Redesigning an antibody Fv against an Agathobacter HU protein

The target is an HU family DNA-binding protein from Agathobacter, or possibly one domain of it. The site is a largely helical surface near its N-terminus, rich in lysines and tyrosines. All structures and outcomes here are computed, not measured, so the predicted effects on binding may be mistaken.

Target: MLKKEFLDKVAENAGLYKYQAYMFWKAFEEVLIEELRQGEKIKIDCFGTFYTSESKEYKITNTIAKNSECQVPAQKRIRLKPSKIIKRKLNSKGIEENE

Starting Fv: VH: QVQLQESGPGLVKPSETLSLTCTVSGGSGSISRYNVGWIRQPPGKGLEWIGSIFGGVYKTYNPSLKSRVTISVDTSKNQFSLKMNSMTAADTAVYYCARGGGPDGDPGRDDGPLSFAYWGQGTLVTVSS VL: QSALTQPPSVSGAPGQRVAISCTGSSAKVEDLDDVHWYQQLPRTAPKLLIYGNNKRPSGVPDRFSGSQSGTSASLVITGLQPEDEADYFCQSFIYEDLVSVFGTGTKVTVL

Structure prediction before any mutation:
Amino acid sequence: MLKKEFLDKVAENAGLYKYQAYMFWKAFEEVLIEELRQGEKIKIDCFGTFYTSESKEYKITNTIAKNSECQVPAQKRIRLKPSKIIKRKLNSKGIEENE
Amino acid sequence: QVQLQESGPGLVKPSETLSLTCTVSGGSGSISRYNVGWIRQPPGKGLEWIGSIFGGVYKTYNPSLKSRVTISVDTSKNQFSLKMNSMTAADTAVYYCARGGGPDGDPGRDDGPLSFAYWGQGTLVTVSS
Amino acid sequence: QSALTQPPSVSGAPGQRVAISCTGSSAKVEDLDDVHWYQQLPRTAPKLLIYGNNKRPSGVPDRFSGSQSGTSASLVITGLQPEDEADYFCQSFIYEDLVSVFGTGTKVTVL
């Protein structure tokens, strides 16, 4: 499922135009990245926590150019720790709500 | 019976600021329910989108013009405005205001909110010294 | 440069069929969708002719039709009439950037 299909489904489910879902996503992405770049964690209650981790700097051996090494710098990685609630929703059997 | 009317000066000196206003009348309700925008057309050339305001709040601009363009809305007067700084001879054009489509009271059904269903007659803005 | 390219001109005799293409011309235009078409008669404002790829506003004759496939859209005029001599523009919305784009424009000449 690609971004377009996902956002089309979100817009339909929310009763919104497609362009409104894209406006939200663009703003969400911009705010998310800027806060994470500043070292913030973003806890979304009942959903999960976005945070960063850093990979360690290390070297790799280039198997094509024997005895050659490349430095791999430390990099920030985006992580999501799901909430207990969202994990439960993912693993529950579909219980229909009569409403 | 939606009508749009551009107003503002037809002559602007180089380096000065263009200021145009679009008045929307004869329609159903506030312009804040719709997408509105400004489009220009240099004489003998094609249409160039300048920018839009979505739902009275979200503004987006042509990247090539963004550094010198501001669009604003006055919902109480059913008006929206264009301000373009640092005008040059290349900015000589007919300037149109336009409103997006959409059914009265039910957005997203018939006219396509991202279309420009209603246009003003246009106003020629000449940049000359 | 517009991201939507149209032929500069097309022509046809009265009663004939003409087609105008609108093609995404940059890497930012993946699949072309939600395409709108405008007719501009000489010295007048553009008029919405087709919206949402293939829908006609009230008052637009059914000899005008639109279609879309992949990175391309088409406006077709059947039963070409002298009053159809005008400039035609496509327009779409680039969702990734939240910007509108007009096509380069096509002059229709009735022979």

Binder residues carry H: or L: for the heavy or light chain, and target residues have no prefix. Numbering is sequential along each chain.

At the start, Tyr19 takes a hydrogen bond from H:Asn35 and is surrounded by H:Phe54, H:Pro113, H:Leu114, L:Phe93 and L:Tyr95. L:Tyr95 also lies against Lys18 and Tyr22, and H:Pro113 against Tyr17. H:Phe54 and H:Tyr58 cover Met23, while L:Leu98 spans Tyr22, Met23 and Lys26. Salt bridges join L:Asp33 to Lys18 and L:Glu96 to Lys3. Each round applies its swaps to the running best, initially this design.

1. Swapping L:Phe93 to Val, L:Tyr95 to Leu and L:Leu98 to Thr, all in CDR-L3, ranks far worse. The variant has no reliable pose, so its contacts are unknown. All three side chains shrink, which probably strips away much of the cover over Tyr19, Tyr22 and Met23.

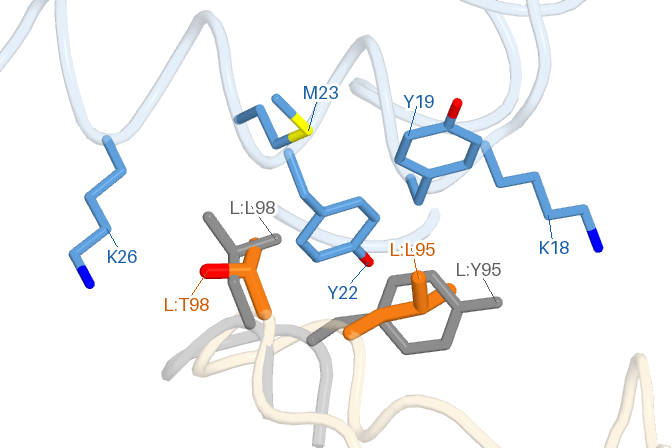
L:Tyr95 to Leu and L:Leu98 to Thr near Tyr19, Tyr22 and Met23, with old side chains gray, new ones orange and target residues blue. These views use one predicted model apiece and draw its polar contacts as dashes; the text follows the consensus of the predictions, so the two can differ.

2. H:Pro107 to Tyr and H:Leu114 to Met in CDR-H3, with L:Phe93 to Ile, are disfavored by the calculation. Position 107 stays off the target. The methionine still meets Tyr19, but the isoleucine does not, perhaps lacking the ring's reach. L:Leu98 also leaves Lys26, and gains elsewhere, including a salt bridge from L:Asp33 to Lys4, do not compensate.

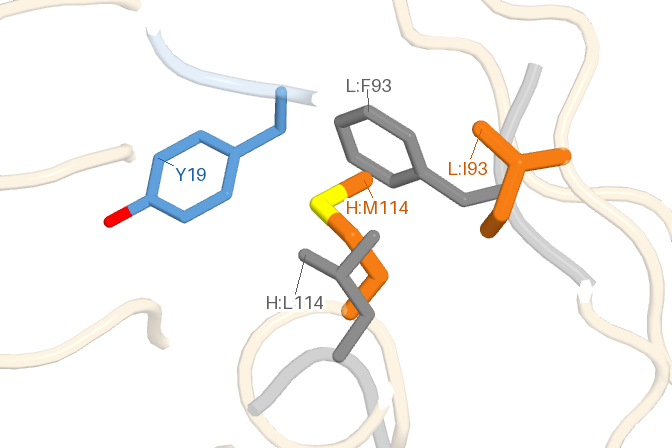
H:Leu114 to Met and L:Phe93 to Ile beside Tyr19.

3. The combination of H:Gly108 to Arg in CDR-H3, H:Leu114 to Ala and L:Leu98 to Phe ranks worse, and cannot be placed with confidence. The glycine had no stable contact to lose. Alanine may leave a gap beside Tyr19, and a rigid ring may fit poorly where leucine lay across Tyr22 and Met23.

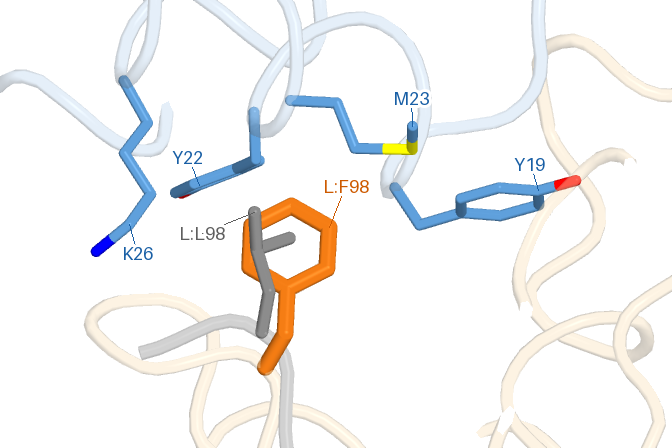
L:Leu98 to Phe with Tyr19, Tyr22, Met23 and Lys26.

4. H:Leu114 to Met, L:Tyr95 to Asn and L:Leu98 to Tyr are predicted to be very harmful. No dependable pose emerges. Methionine could still reach Tyr19 in round 2, so suspicion falls more on CDR-L3, where a small amide replaces the broad ring against Lys18, Tyr19 and Tyr22.

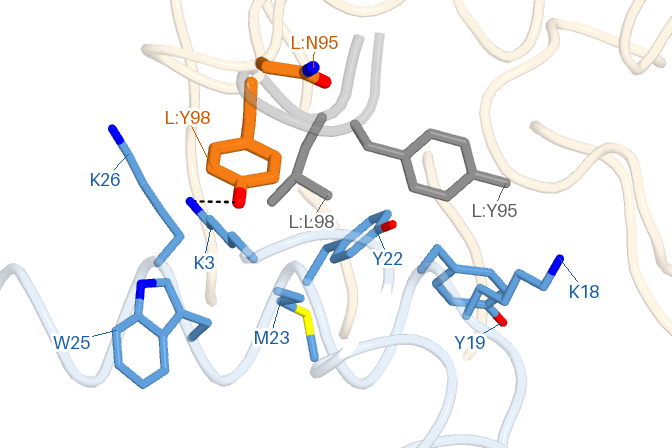
L:Leu98 to Tyr and L:Tyr95 to Asn among Lys18, Tyr19, Tyr22 and Met23.

5. With H:Tyr58 to Phe in CDR-H2, L:Asp33 to Leu in CDR-L1 and L:Tyr95 to Phe, the design ranks worse. H:Phe58 keeps Met23 and adds Lys26. L:Leu33, now uncharged, trades the Lys18 salt bridge for packing on Lys4 and Tyr22. L:Phe95 keeps Tyr22 but moves from Lys18 and Tyr19 to Lys3, Lys4 and Leu7. L:Phe93 also loses Tyr19, suggesting that the light chain has slid.

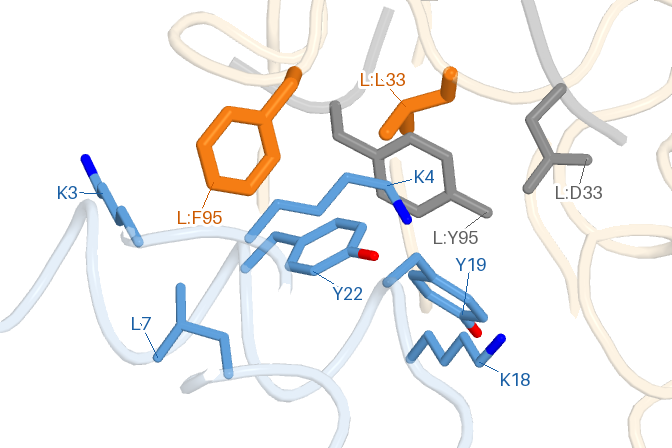
L:Tyr95 to Phe and L:Asp33 to Leu with Lys3, Lys4, Leu7, Lys18, Tyr19 and Tyr22.

6. Three CDR-H3 swaps, H:Asp106 to Arg, H:Gly108 to Thr and H:Leu114 to Gly, are strongly disfavored, leaving the pose uncertain. Only the leucine had a steady contact, and glycine offers Tyr19 no side chain at all. Turning an acid into a base may also sit badly with this lysine-rich target.

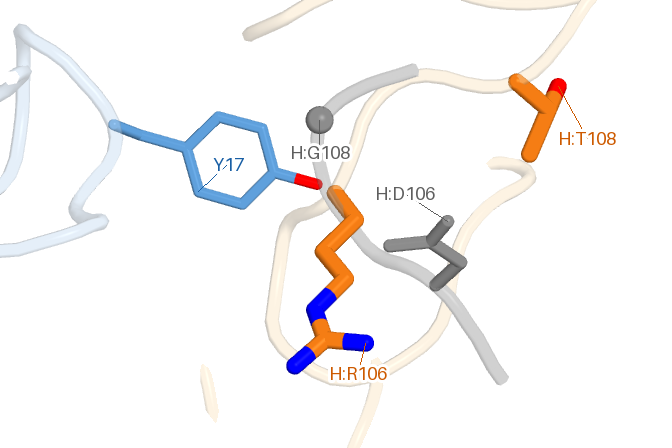
H:Asp106 to Arg and H:Gly108 to Thr near Tyr17, with the variant laid onto the earlier design's pose.

7. H:Gly108 to Asp, L:Phe93 to Leu and L:Tyr95 to Val together rank far worse. The calculation finds no convincing arrangement. As in round 1, both CDR-L3 rings on Tyr19 become smaller aliphatic groups, so shape probably matters here as well as hydrophobicity.

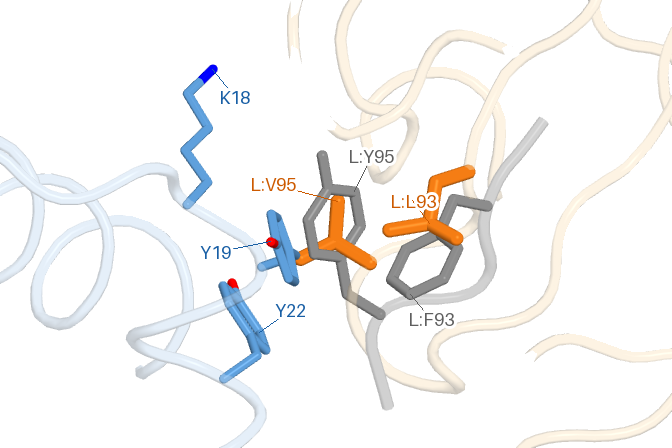
L:Tyr95 to Val and L:Phe93 to Leu against Lys18, Tyr19 and Tyr22.

8. Changing H:Gly108 to Leu, L:Tyr95 to Met and L:Leu98 to Ala is predicted to be harmful. H:Leu108 finds no partner, while the long methionine preserves the tyrosine's contacts with Lys18, Tyr19 and Tyr22. Alanine keeps only Lys26, so lost packing on Tyr22 and Met23 is a plausible cost.

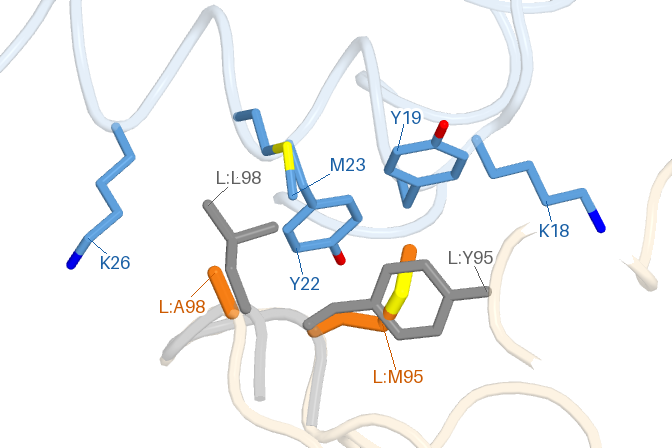
L:Tyr95 to Met and L:Leu98 to Ala with Lys18, Tyr19, Tyr22, Met23 and Lys26.

9. H:Asn35 to Asp in CDR-H1, H:Leu114 to Met and L:Asp97 to Arg in CDR-L3 rank worse. Position 35 loses its hydrogen bond to Tyr19, and both H:Met114 and L:Phe93 come away from that ring. H:Pro113 leaves Tyr17, and the arginine only grazes Lys26, as the aspartate did. A charge in the Tyr19 pocket may be loosening it.

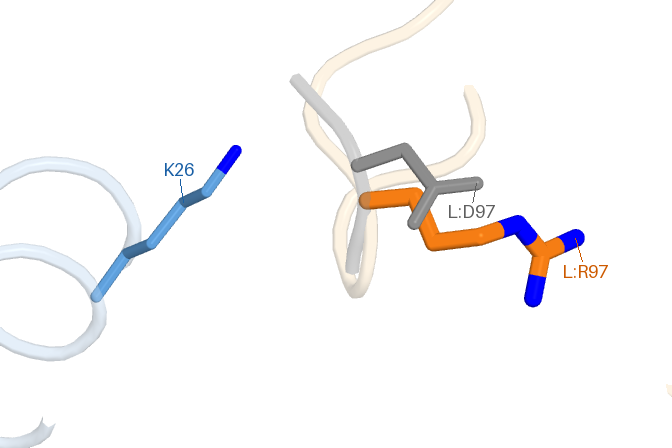
L:Asp97 to Arg next to Lys26.

10. The calculation strongly disfavors H:Leu114 to Arg, L:Asp33 to Glu and L:Leu98 to Trp, and gives no trustworthy pose. Glutamate retains the charge that paired with Lys18. The likelier problems are arginine's charge in place of a nonpolar contact with Tyr19, and tryptophan's bulk against Tyr22 and Met23.

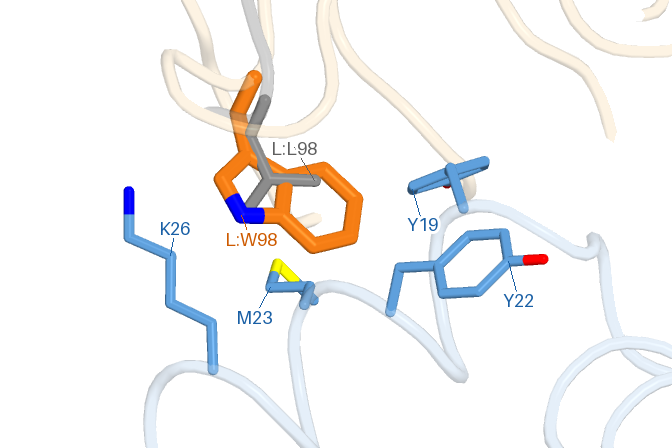
L:Leu98 to Trp with Tyr19, Tyr22, Met23 and Lys26.

11. H:Tyr58 to Leu, H:Gly108 to Asn and, in CDR-L1, L:Glu30 to Gly rank worse. Leucine still rests on Met23, and the other two positions have no lasting target contact before or after. The contacts do not explain this result.

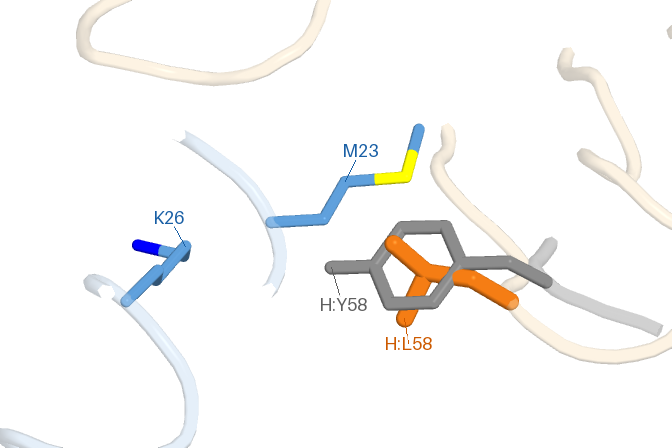
H:Tyr58 to Leu beside Met23 and Lys26.

12. Swapping H:Phe54 to Gln in CDR-H2, H:Tyr58 to Phe and L:Asp33 to Asn is predicted to be very harmful. The complex has no well-defined pose. Phenylalanine at 58 kept Met23 in round 5, which points more toward the two amides: one replaces the ring spanning Tyr19 and Met23, and the other cannot form a salt bridge with Lys18.

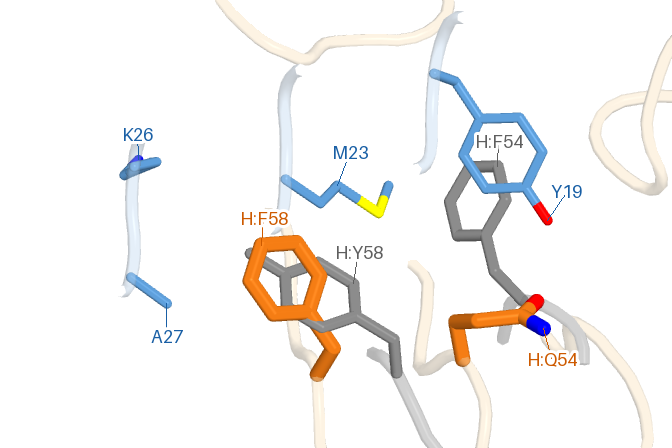
H:Tyr58 to Phe and H:Phe54 to Gln near Tyr19, Met23 and Lys26.

13. H:Asn35 to Asp, H:Arg109 to Leu in CDR-H3 and L:Tyr95 to Pro rank far worse, with no credible placement. The arginine only brushed Tyr17. Proline removes the ring from Lys18, Tyr19 and Tyr22 and may distort CDR-L3, while aspartate again brings charge near Tyr19.

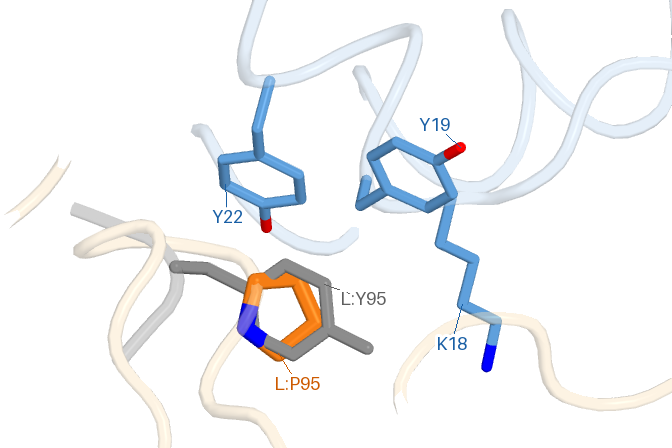
L:Tyr95 to Pro with Lys18, Tyr19 and Tyr22.

14. H:Asn35 to Tyr, L:Asp33 to Ser and L:Phe93 to Tyr are strongly disfavored by the calculation. The pose is again unresolved. Both tyrosines add bulk around Tyr19, possibly crowding it out, and serine gives up the charge facing Lys18.

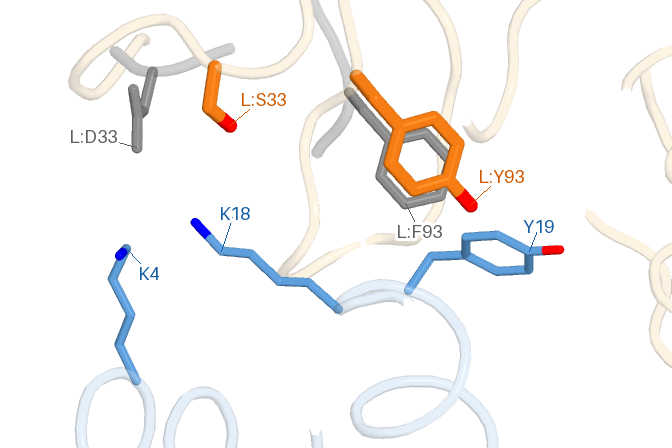
L:Phe93 to Tyr and L:Asp33 to Ser near Lys4, Lys18 and Tyr19.

15. The design with H:Tyr58 to Pro, H:Arg109 to Ile and L:Asp33 to Asn ranks far worse, and its position on the target is unclear. The arginine had little contact to give up. Proline may disturb the CDR-H2 backbone beside Met23, and asparagine again neutralizes the partner of Lys18.

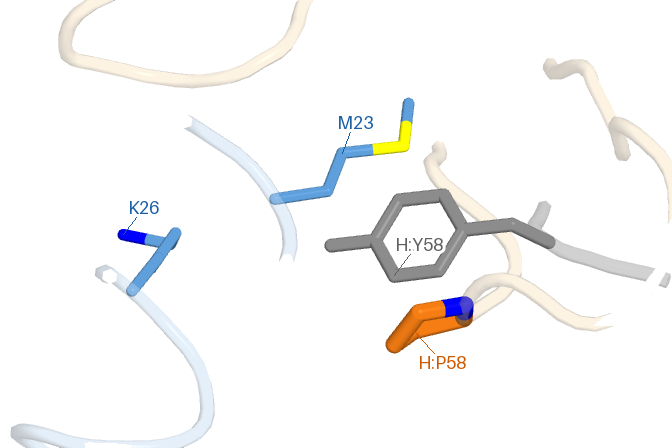
H:Tyr58 to Pro by Met23 and Lys26.

16. H:Asn35 to Lys, H:Tyr58 to Asp and L:Tyr95 to Phe are predicted to be very harmful, and yield no reliable complex. Phenylalanine at 95 was compatible with a pose in round 5. The new charges look more suspect, one replacing the hydrogen-bond partner of Tyr19 and the other facing nonpolar Met23.

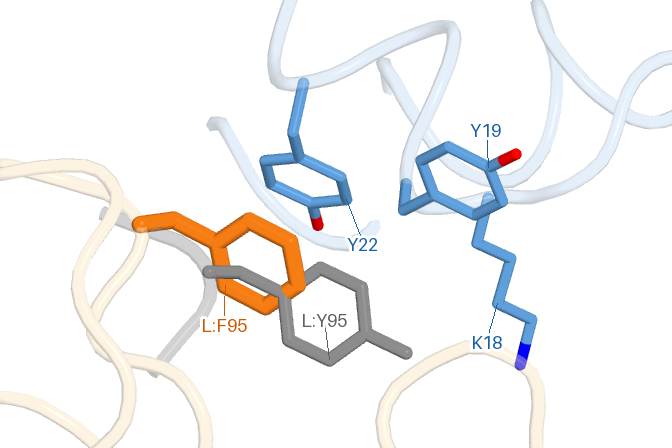
L:Tyr95 to Phe with Lys18, Tyr19 and Tyr22.

17. H:Gly55 to Tyr in CDR-H2, H:Gly101 to Gln in CDR-H3 and L:Asp33 to Glu rank better, and become the running best. Where glycine made no steady contact, tyrosine packs against and hydrogen-bonds to Tyr19 and Gln20. The longer glutamate keeps Lys18 and also pairs with Lys4, while position 101 stays off the target. H:Asp110 gains backbone hydrogen bonds to Lys18 and Tyr19, although H:Pro113 leaves Tyr19. The added reach plausibly helps, but no swap is isolated, and the same glutamate did not rescue round 10.

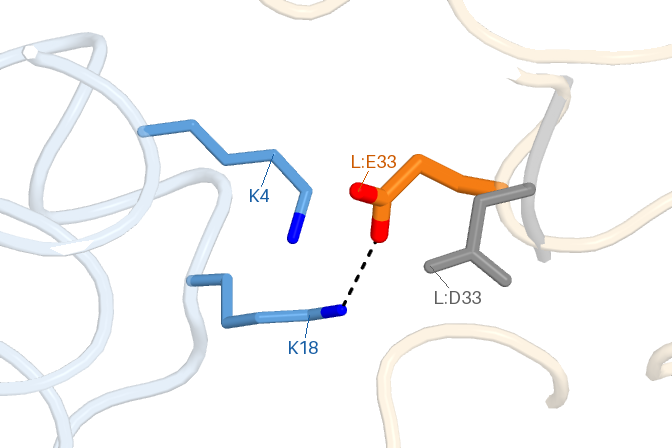
L:Asp33 to Glu with Lys4 and Lys18.

18. H:Asp104 to Ser, H:Asp106 to Ile and H:Gly108 to Ser, all in CDR-H3, are favored by the calculation and carried forward. Position 104 remains out of contact, and 106 loses its faint touch on Tyr17. Position 108, which also just skimmed Tyr17, now packs on Ala11 and Glu12 and forms a backbone-to-backbone hydrogen bond with Leu16. H:Pro107 settles on Tyr17, H:Arg109 pairs with Glu12 and L:Asp34 with Lys18, while H:Asp110 gives up its recent gains. The loop seems to reseat, perhaps because shedding two acids eases its approach to Glu12. Serine alone cannot be credited.

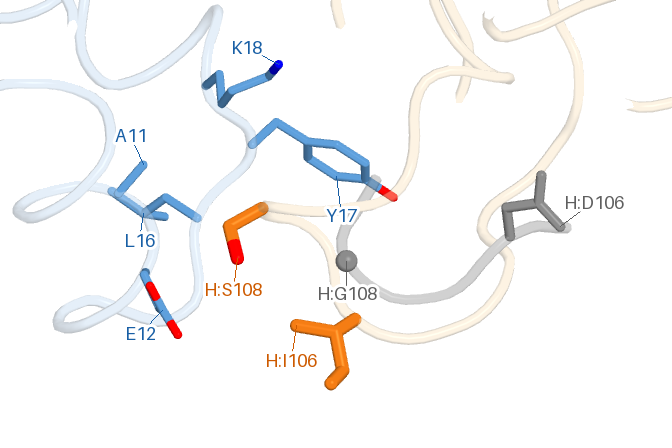
H:Gly108 to Ser and H:Asp106 to Ile near Ala11, Glu12, Leu16 and Tyr17, with the old binder laid onto the new pose.

The overall best combines the swaps of rounds 17 and 18. It ranks far better than the start, with moderate confidence in its predicted interface.

Final Fv: VH: QVQLQESGPGLVKPSETLSLTCTVSGGSGSISRYNVGWIRQPPGKGLEWIGSIFYGVYKTYNPSLKSRVTISVDTSKNQFSLKMNSMTAADTAVYYCARGQGPSGIPSRDDGPLSFAYWGQGTLVTVSS VL: QSALTQPPSVSGAPGQRVAISCTGSSAKVEDLEDVHWYQQLPRTAPKLLIYGNNKRPSGVPDRFSGSQSGTSASLVITGLQPEDEADYFCQSFIYEDLVSVFGTGTKVTVL

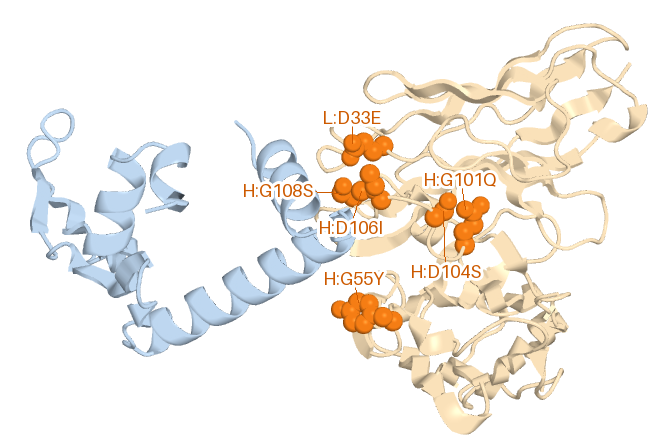
The whole final complex, with the target pale blue, the binder pale orange and side chains that differ from the start as orange spheres.

The predictions favor a snug, uncharged enclosure for Tyr19: aromatic rings at H:54, H:55, L:93 and L:95, with leucine at H:114. H:Tyr55 keeps only its packing on Tyr19 in the final model, so its ring may matter more than its hydroxyl. The neighboring patch of Tyr22, Met23 and Lys26 suits a medium-sized hydrophobe at L:98, with H:Phe54 and H:Tyr58 over Met23.

Around that core, the calculation prefers acids facing the lysines: L:Glu33 for Lys4 and Lys18, L:Asp34 for Lys18 and L:Glu96 for Lys3, although L:Glu33 also lies near the like charge of Asp8. CDR-H3 extends the interface from Ala11 to Tyr17, using proline at H:107 and H:113, a small serine at H:108 and arginine at H:109 opposite Glu12.

Designs rank worse when they shrink the rings around Tyr19, put charge or bulk at H:35, replace H:Leu114, make L:98 smaller or aromatic, or neutralize L:33. Since every swap came with others, these are patterns to follow with caution rather than effects established for single residues.